# Changing a minibinder against an OmpA-like domain

The target is a bacterial OmpA-like domain-containing protein.

Target sequence: MRKALFLTLSLASLAFAPGAMAAGVAGMAAVSYGEPVLTAVSVSFPDSSTTFRPDASTAELLAEAKGATIIYVSGRTSTLRPSASDEALALRRALSARQYLIARGVSPLKIMVNFASAADFVADNSTPEGRYENQRVDIEVIYVPTY

Starting minibinder: MEEFLELLREKFKENGLEVIEDFYQEVLKITYESGDPVLLFQALDIVYEFVKDSGDEEFLEVIEEHKAFFVRKLIAQ

Structure prediction before any mutation:
């Protein structure tokens, strides 16, 4: 049932509507917003592991995530080619990080998850050390100050 | 644009708050990826309408914060 509901919301079939953007922008102008502040961390996983275990310094940074405006959680693998099983691994890594954040008081509504296998390498994937850096979760915590 | 917003209203009217919570991040993602700040603003206002009746003040605050952040981000592009 829920999958059928999402299939009907594709924007690819919709025409652009000319705007009431001025009214929306005016409504937001009643609150003063500062520039977004980004905190970014990465947490590596042992081969095939899905257990999110940040080190103490990363855990300390993430302890402040409760006040975030939005948090992006991106799961990745070091595998050679994209595959459905490896994408499931990337997803499970991201979901483990999400559970960690929720357990520390972050609203689930603020956590956006994405995942991909064999993508977005940050290190030399031909070496064991580089593969360890690539098999990871990236977390981006965004705060928007208000005045 | 109006066809999407009408579909969204009908789906939320037919379904309860649990569905709105399940859908929220997908609505946010779809409307942000459209690149259209008006569509995003209006879609989040629809979510706000349905959540307001439930009395879930935390969810309402999240919607307002996200509306402010994502609309500003699209306008700045």
């Amino acid at each position: 049932m829920r999958k059928a509901l999402f299939l009907t919301l594709s924007l690819a079939s919709l025409a652009f509507a000319p705007g009431a953007m001025a009214a929306g922008v005016a409504g937001m102008a009643a609150v003063s917003y500062g520039e977004p502040v980004l905190t970014a961390v990465s947490v590596s996983f042992p081969d095939s592991s899905t257990t999110f275990r940040p080190d103490a310094s990363t855990a300390e940074l993430l302890a402040e995530a409760k006040g975030a405006t939005i948090i992006y959680v991106s799961g990745r693998t070091s595998t050679l080619r994209p595959s459905a099983s490896d994408e499931a691994l990337a997803l499970r890594r991201a979901l483990s990080a999400r559970q960690y954040l929720i357990a520390r008081g972050v609203s689930p509504l603020k956590i956006m998850v994405n995942f991909a296998s064999a993508a977005d390498f940050v290190a030399d994937n031909s070496t064991p050390e580089g593969r360890y850096e690539n098999q990871r979760v990236d977390i981006e915590v965004i705060y928007v100050p208000t005045y | 644009m109006e066809e999407f917003l009408e579909l969204l209203r009908e789906k939320f009217k037919e379904n309860g708050l649990e569905v709105i919570e399940d859908f929220y991040q997908e609505v946010l993602k779809i409307t942000y990826e459209s690149g259209d700040p008006v569509l995003l603003f209006q879609a989040l206002d629809i979510v706000y309408e349905f959540v307001k009746d439930s009395g879930d003040e935390e969810f309402l605050e999240v919607i307002e914060e996200h509306k402010a952040f994502f609309v500003r981000k699209l306008i700045a592009q």

Every structure and binding effect here is a computational prediction, with no experimental measurement behind it.

## Trial 1

We begin with Q25I + V27A + D45K + A68V in the binder, and the modelled interface improves greatly. In helix 2, Q25 hydrogen-bonds to the backbone of target P108, L109 and I111. Isoleucine gives up those bonds and packs against target L109, I111 and M112, plausibly a good match for such nonpolar neighbours. K45 gains contact with target F16, V68 keeps target Y33, and position 27 stays off the interface.

The pose also shifts: binder L28 reaches target M112 and K29 bonds to the backbone of target V113, while P37 and V38 leave target M21. We cannot credit any single change, so all four enter the baseline, our best design so far.

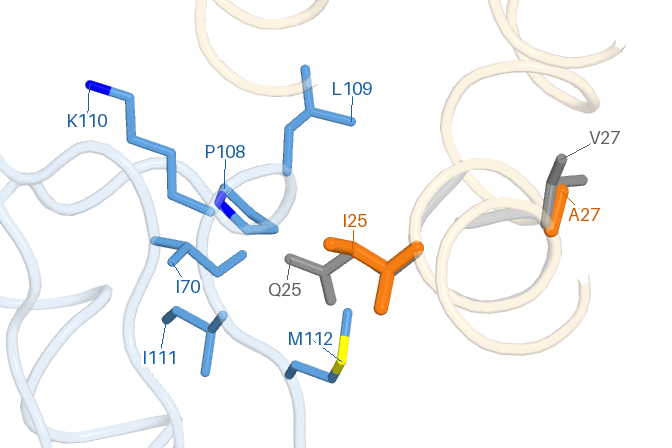
Q25I + V27A near target L109, I111 and M112, with the old binder overlaid on the new pose, old side chains gray, new ones orange and target residues blue. Dashes in these pictures mark polar contacts in a single prediction; the text counts only contacts that most of the models share.

## Trial 2

Next comes L40A + F41L, which is expected to enhance affinity. Both shrink side chains in helix 3. Position 40 has no lasting target contact either way, and where F41 rests on target L14 and F16, leucine only grazes F16. The benefit may come from the accompanying shift in pose, which brings binder E21 against target L109 and Y32 against target Y72 and M112, although F70 leaves target I70. We keep both changes.

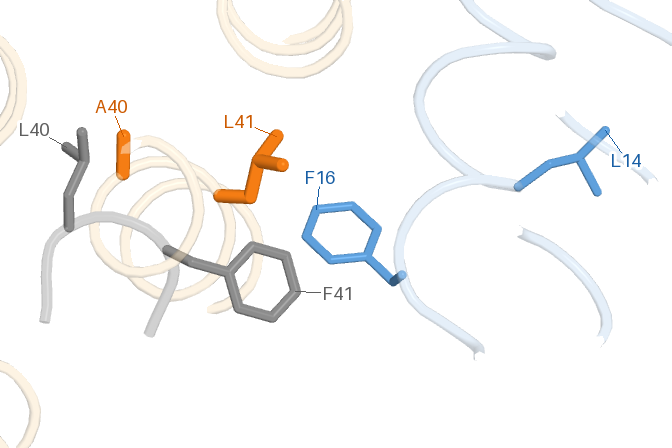
L40A + F41L beside target L14 and F16.

## Trial 3

With Q42M + E61T + E65R, the modelled interface deteriorates sharply. The variant cannot be placed reliably on the target, so we can reason only from the baseline's contacts. There, Q42 and E61 have no steady partner, but E65 in helix 4 forms a salt bridge with target K110. Arginine would turn that attraction into repulsion, a plausible cause. The baseline stands.

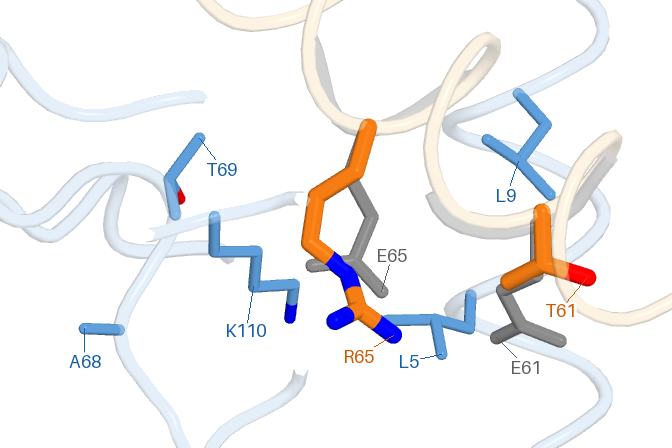
E61T + E65R overlaid on the baseline pose, near target T69 and K110.

## Trial 4

E21L + L41F + V71A is expected to reduce affinity greatly, and yields no dependable pose. It removes the glutamate lying against target L109, restores the larger ring near target F16 and trims a valine with no steady contact. These contacts offer no clear explanation, and we discard the set.

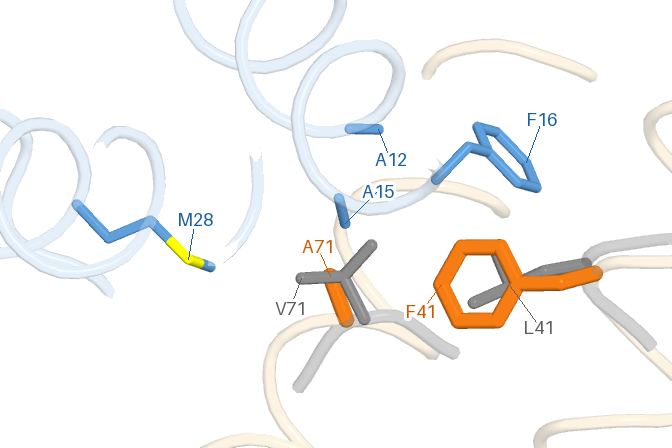
L41F + V71A overlaid on the baseline pose, near target F16 and M28.

## Trial 5

Now we try E21L + I25V + V62M + F69E, and the modelled interface deteriorates badly, leaving the pose uncertain. In the baseline, binder positions 21, 25 and 62 all touch target L109. F69, in helix 4, sits among target P36, I70, I142 and V144. Burying a charge in that nonpolar patch is probably costly, though the other three changes may contribute. None is kept.

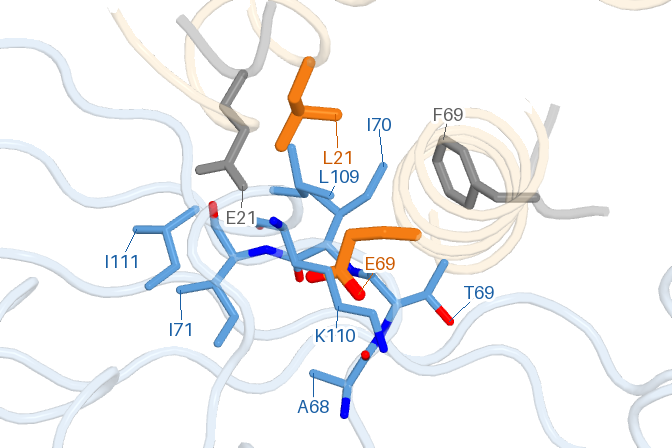
E21L + F69E overlaid on the baseline pose, near target I70 and L109.

## Trial 6

For I25Q + V68D + I75L, the prediction is a large reduction in affinity, with no trustworthy pose. Two nonpolar contacts turn polar: I25 against target L109 and I111, and V68 against target Y33. I75 has no regular partner. Glutamine 25 is compatible with a pose in the starting design, so it may not explain this result alone. We stay with the baseline.

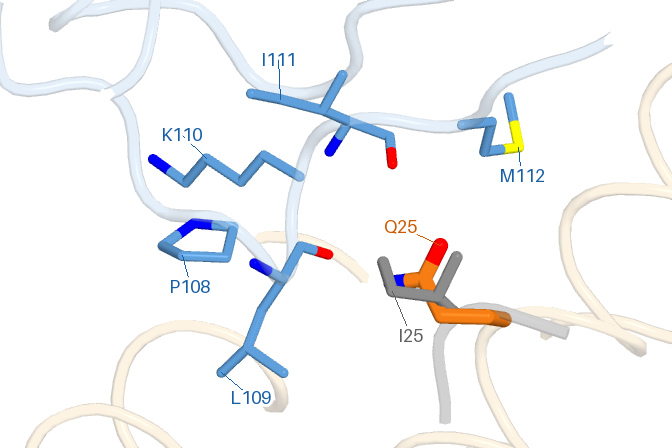
I25Q overlaid on the baseline pose, beside target L109, I111 and M112.

## Trial 7

The combination Y24W + L41F + E61R + F69Y makes the modelled interface deteriorate steeply, and no convincing pose emerges. Three side chains grow: position 24 by target L109, position 41 by target F16, and position 69 in the patch around target I142. Position 61 reverses its charge without a steady partner. Crowding is possible, but we cannot say where, and the set is dropped.

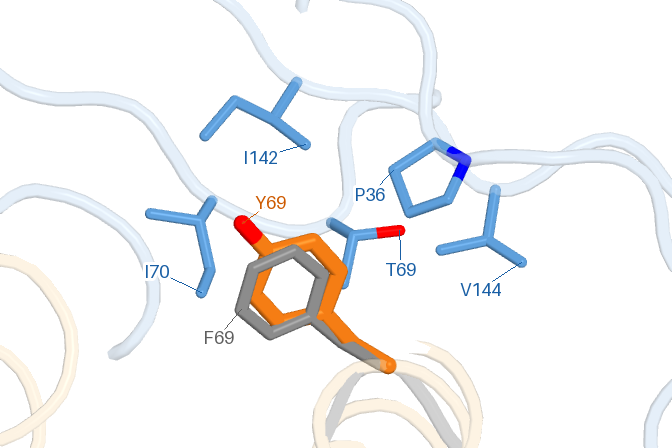
F69Y overlaid on the baseline pose, among target P36, I70, I142 and V144.

## Trial 8

Affinity is expected to fall substantially with Y32W + V62A + K67R, whose pose is unreliable. Binder Y32 fits among target I70, Y72, M112 and I142, where tryptophan may be too bulky. Alanine 62 would offer less surface to target L109 and K110, while arginine 67 alters the side chain lying on target F16. The baseline is unchanged.

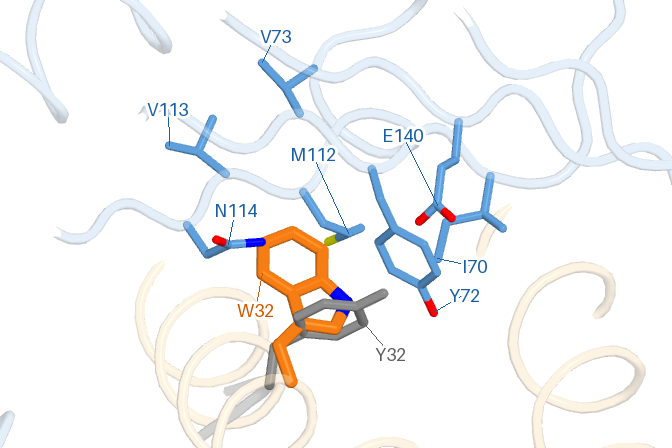
Y32W near target I70, Y72, M112 and E140.

## Trial 9

With E21M + L28I + K67V, the modelled interface deteriorates markedly and the binder finds no clear placement. The original residues touch target L109, M112 and F16, respectively. Valine may be too short to replace lysine's long carbon chain against F16, but that is only an inference. We take none of these forward.

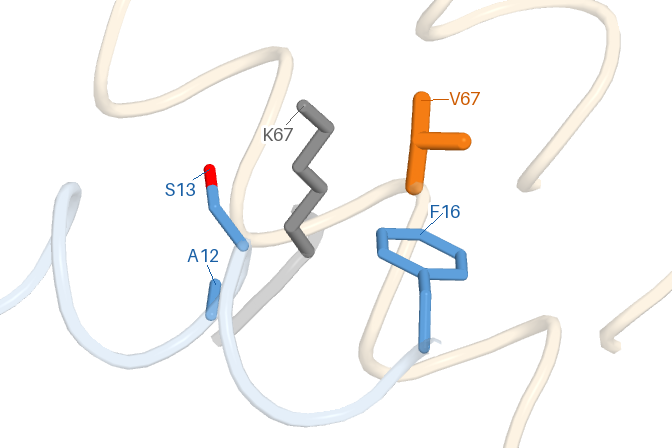
K67V overlaid on the baseline pose, near target S13 and F16.

## Trial 10

L28K + E61D + V71A is expected to reduce affinity considerably, again without a credible pose. Only L28 has a steady contact in the baseline, with target M112. A charge against that methionine is the most visible liability, although aspartate could also weaken helix 4. The baseline holds.

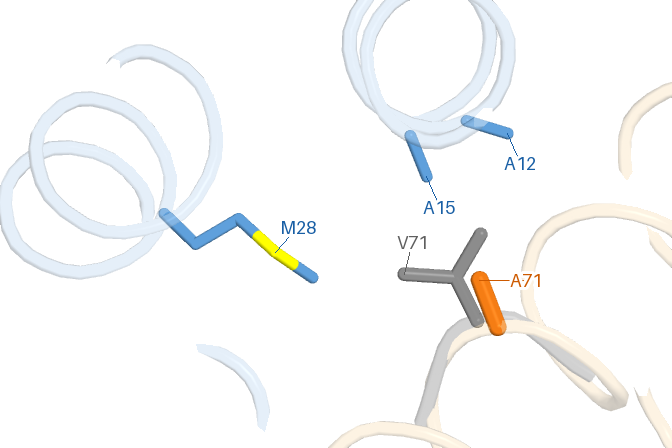
V71A overlaid on the baseline pose, near target A12, A15 and M28.

## Trial 11

When we make V19K + L28V + I75K, the modelled interface improves. Valine 28 keeps the nonpolar contact with target M112 using a smaller side chain. Positions 19, in a loop, and 75, in helix 4, have no steady contact before or after; lysine may simply suit solvent better.

As the pose shifts, binder V38 meets target F6 and V71 meets target L14, while Y24 loosens from target L109 and Y32 from target M112. These exchanges do not single out a cause. All three changes join the baseline.

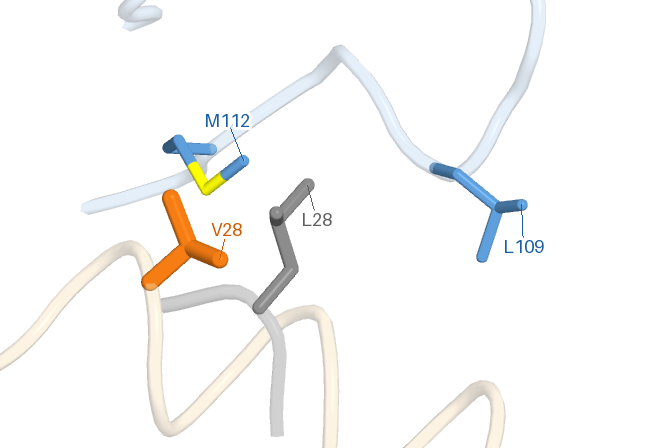
L28V beside target L109 and M112.

## Trial 12

A large drop in affinity is predicted for Y48A + K67W + V68R, and its pose is unresolved. Alanine removes the helix 3 ring that lies on target F16. Tryptophan adds bulk where K67 meets target L14 and F16, and arginine replaces the compact valine on target Y33. Lost packing and crowding could both matter. We reject the set.

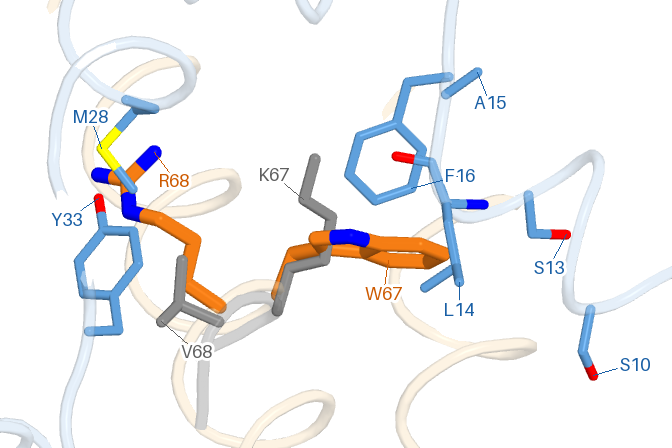
K67W + V68R overlaid on the baseline pose, near target L14, F16 and Y33.

## Trial 13

Under D22E + H66G + K67R, the modelled interface deteriorates severely, with no reliable placement. Binder H66 hydrogen-bonds to the backbone of target T69 and nestles against target T69, I70 and K110. Glycine removes that side chain and tends to destabilize helices, making it the likeliest cause. The other changes are conservative, at D22, which lacks a steady partner, and K67, beside target L14 and F16. Nothing is retained.

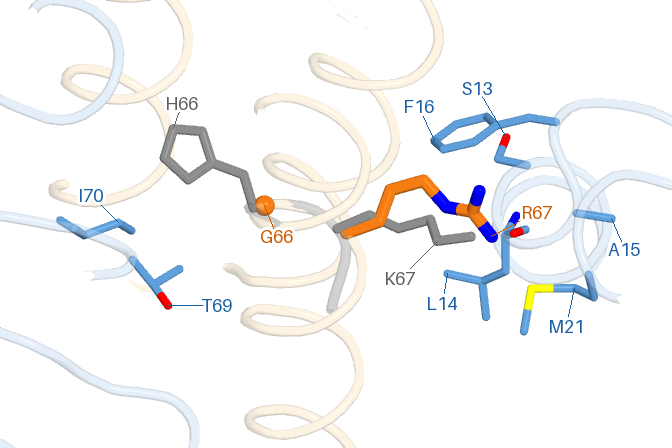
H66G + K67R overlaid on the baseline pose, near target L14, F16, T69 and I70.

## Trial 14

F12I + K13E + F69Y is expected to enhance affinity. Positions 12 and 13, in helix 1, stay clear of the target. Tyrosine 69 preserves the ring's contacts with target P36, I70, I142 and V144 but loses T69, and the shifted pose separates binder V38 from target F6. The contacts do not explain the gain. F69Y also appears in trial 7, so its company or the surrounding sequence evidently matters. This variant becomes the baseline.

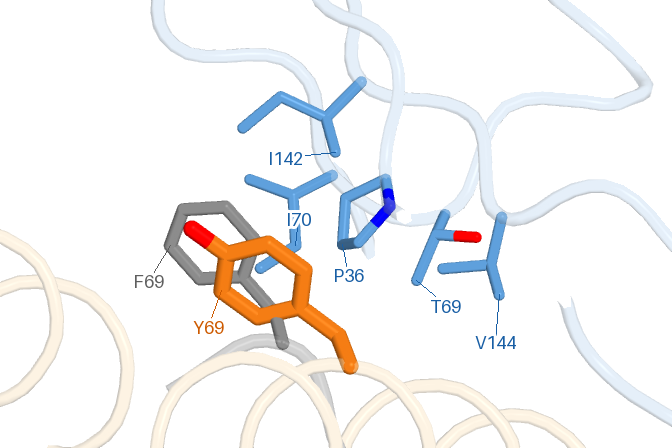
F69Y among target P36, T69, I70, I142 and V144.

## Trial 15

We turn to M1W + Y24I + F70L, and the modelled interface deteriorates greatly, leaving no dependable pose. In the baseline, M1 touches target L9, Y24 only brushes target L109, and F70 is back against target I70. Losing two aromatic rings could disturb the interface or the binder's own packing, and the terminal tryptophan may fit poorly. We keep the baseline.

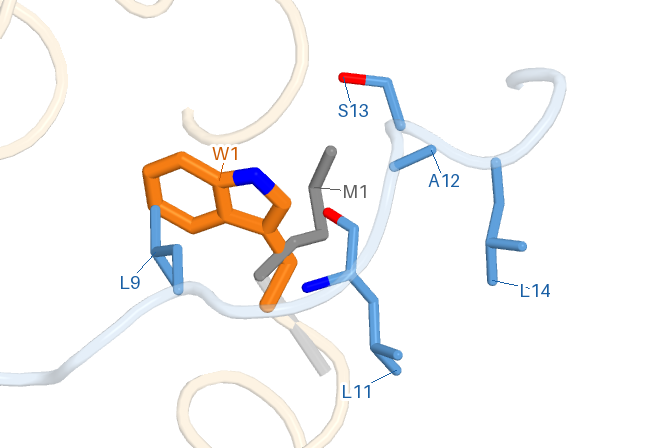
M1W overlaid on the baseline pose, near target L9, L11 and L14.

## Trial 16

The pair F4M + L60Y is expected to reduce affinity sharply, and its placement is uncertain. Methionine replaces a rigid helix 1 ring that lies against target L7. L60 has no steady target contact, so any harm from tyrosine may act through the binder's fold. Neither change is adopted.

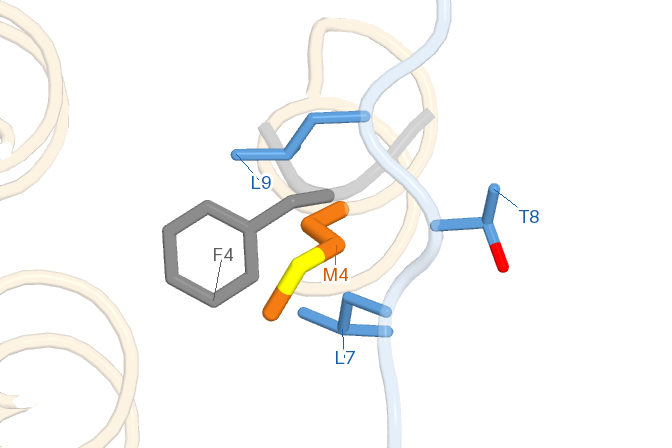
F4M overlaid on the baseline pose, beside target L7, T8 and L9.

## Trial 17

With F4V + E33N + Q42L + E64F, the modelled interface deteriorates heavily and no credible pose remains. Valine shortens the side chain on target L7, and asparagine may not reach target Y72, to which binder E33 hydrogen-bonds. Q42 and E64 merely skim target L14 and M28, and making them nonpolar does not rescue this combination. The baseline stays.

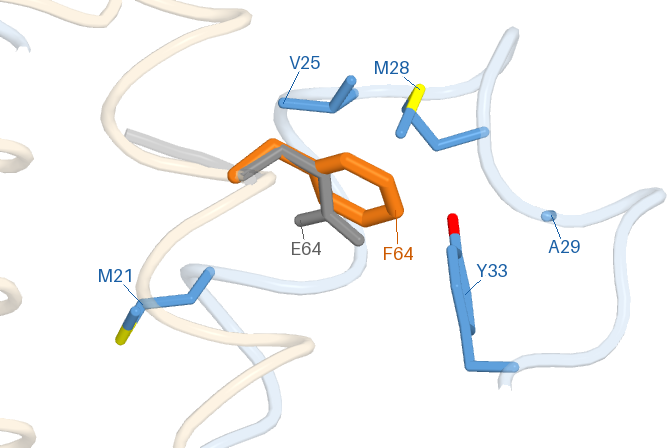
E64F overlaid on the baseline pose, near target M21, V25 and M28.

## What this target wants

The best design is the one from trial 14, carrying the changes of trials 1, 2, 11 and 14. Its interface is modelled with confidence, and it is expected to bind far better than the starting design.

Final sequence: MEEFLELLREKIEENGLEKIEDFYIEAVKITYESGDPVLALQALKIVYEFVKDSGDEEFLEVIEEHKVYFVRKLKAQ

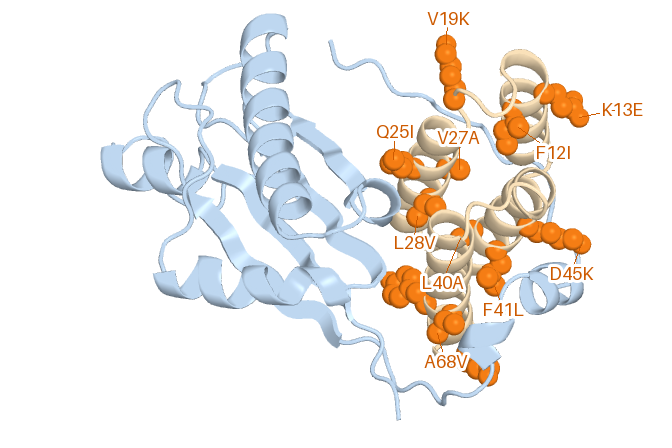
The whole final complex, with the target pale blue, the binder pale orange and side chains that differ from the start as orange spheres.

The predictions favor an interface carried mainly by binder helices 2 and 4. On helix 2, they favor aliphatic I25 and V28 at target L109 and M112, and aromatic Y32 against target I70, Y72 and I142. Hydrogen bonds accompany this packing, from binder K29, Y32 and E33 to the target's V113 backbone, E140 and Y72, respectively.

On helix 4, they favor nonpolar F59 and V62 at target L109, compact V68 at target Y33, and rings at 69 and 70 around target I70, with Y69 also covering target P36, I142 and V144. Binder H66 bonds to the target's T69 backbone, while acidic E65 and basic R72 pair with target K110 and E35. At the edges, binder M1, F4 and L7 meet target L7 and L9, and K45 and Y48 meet target F16 and M21.

Because changes always come in groups, the warnings are inferences. The predictions argue against charges at binder positions 28, 68 and 69, a positive charge at 65, tryptophan at 32, and stripping side chains from 4, 48, 62 or 66. They favor keeping the nonpolar contacts snug and their polar partners in place.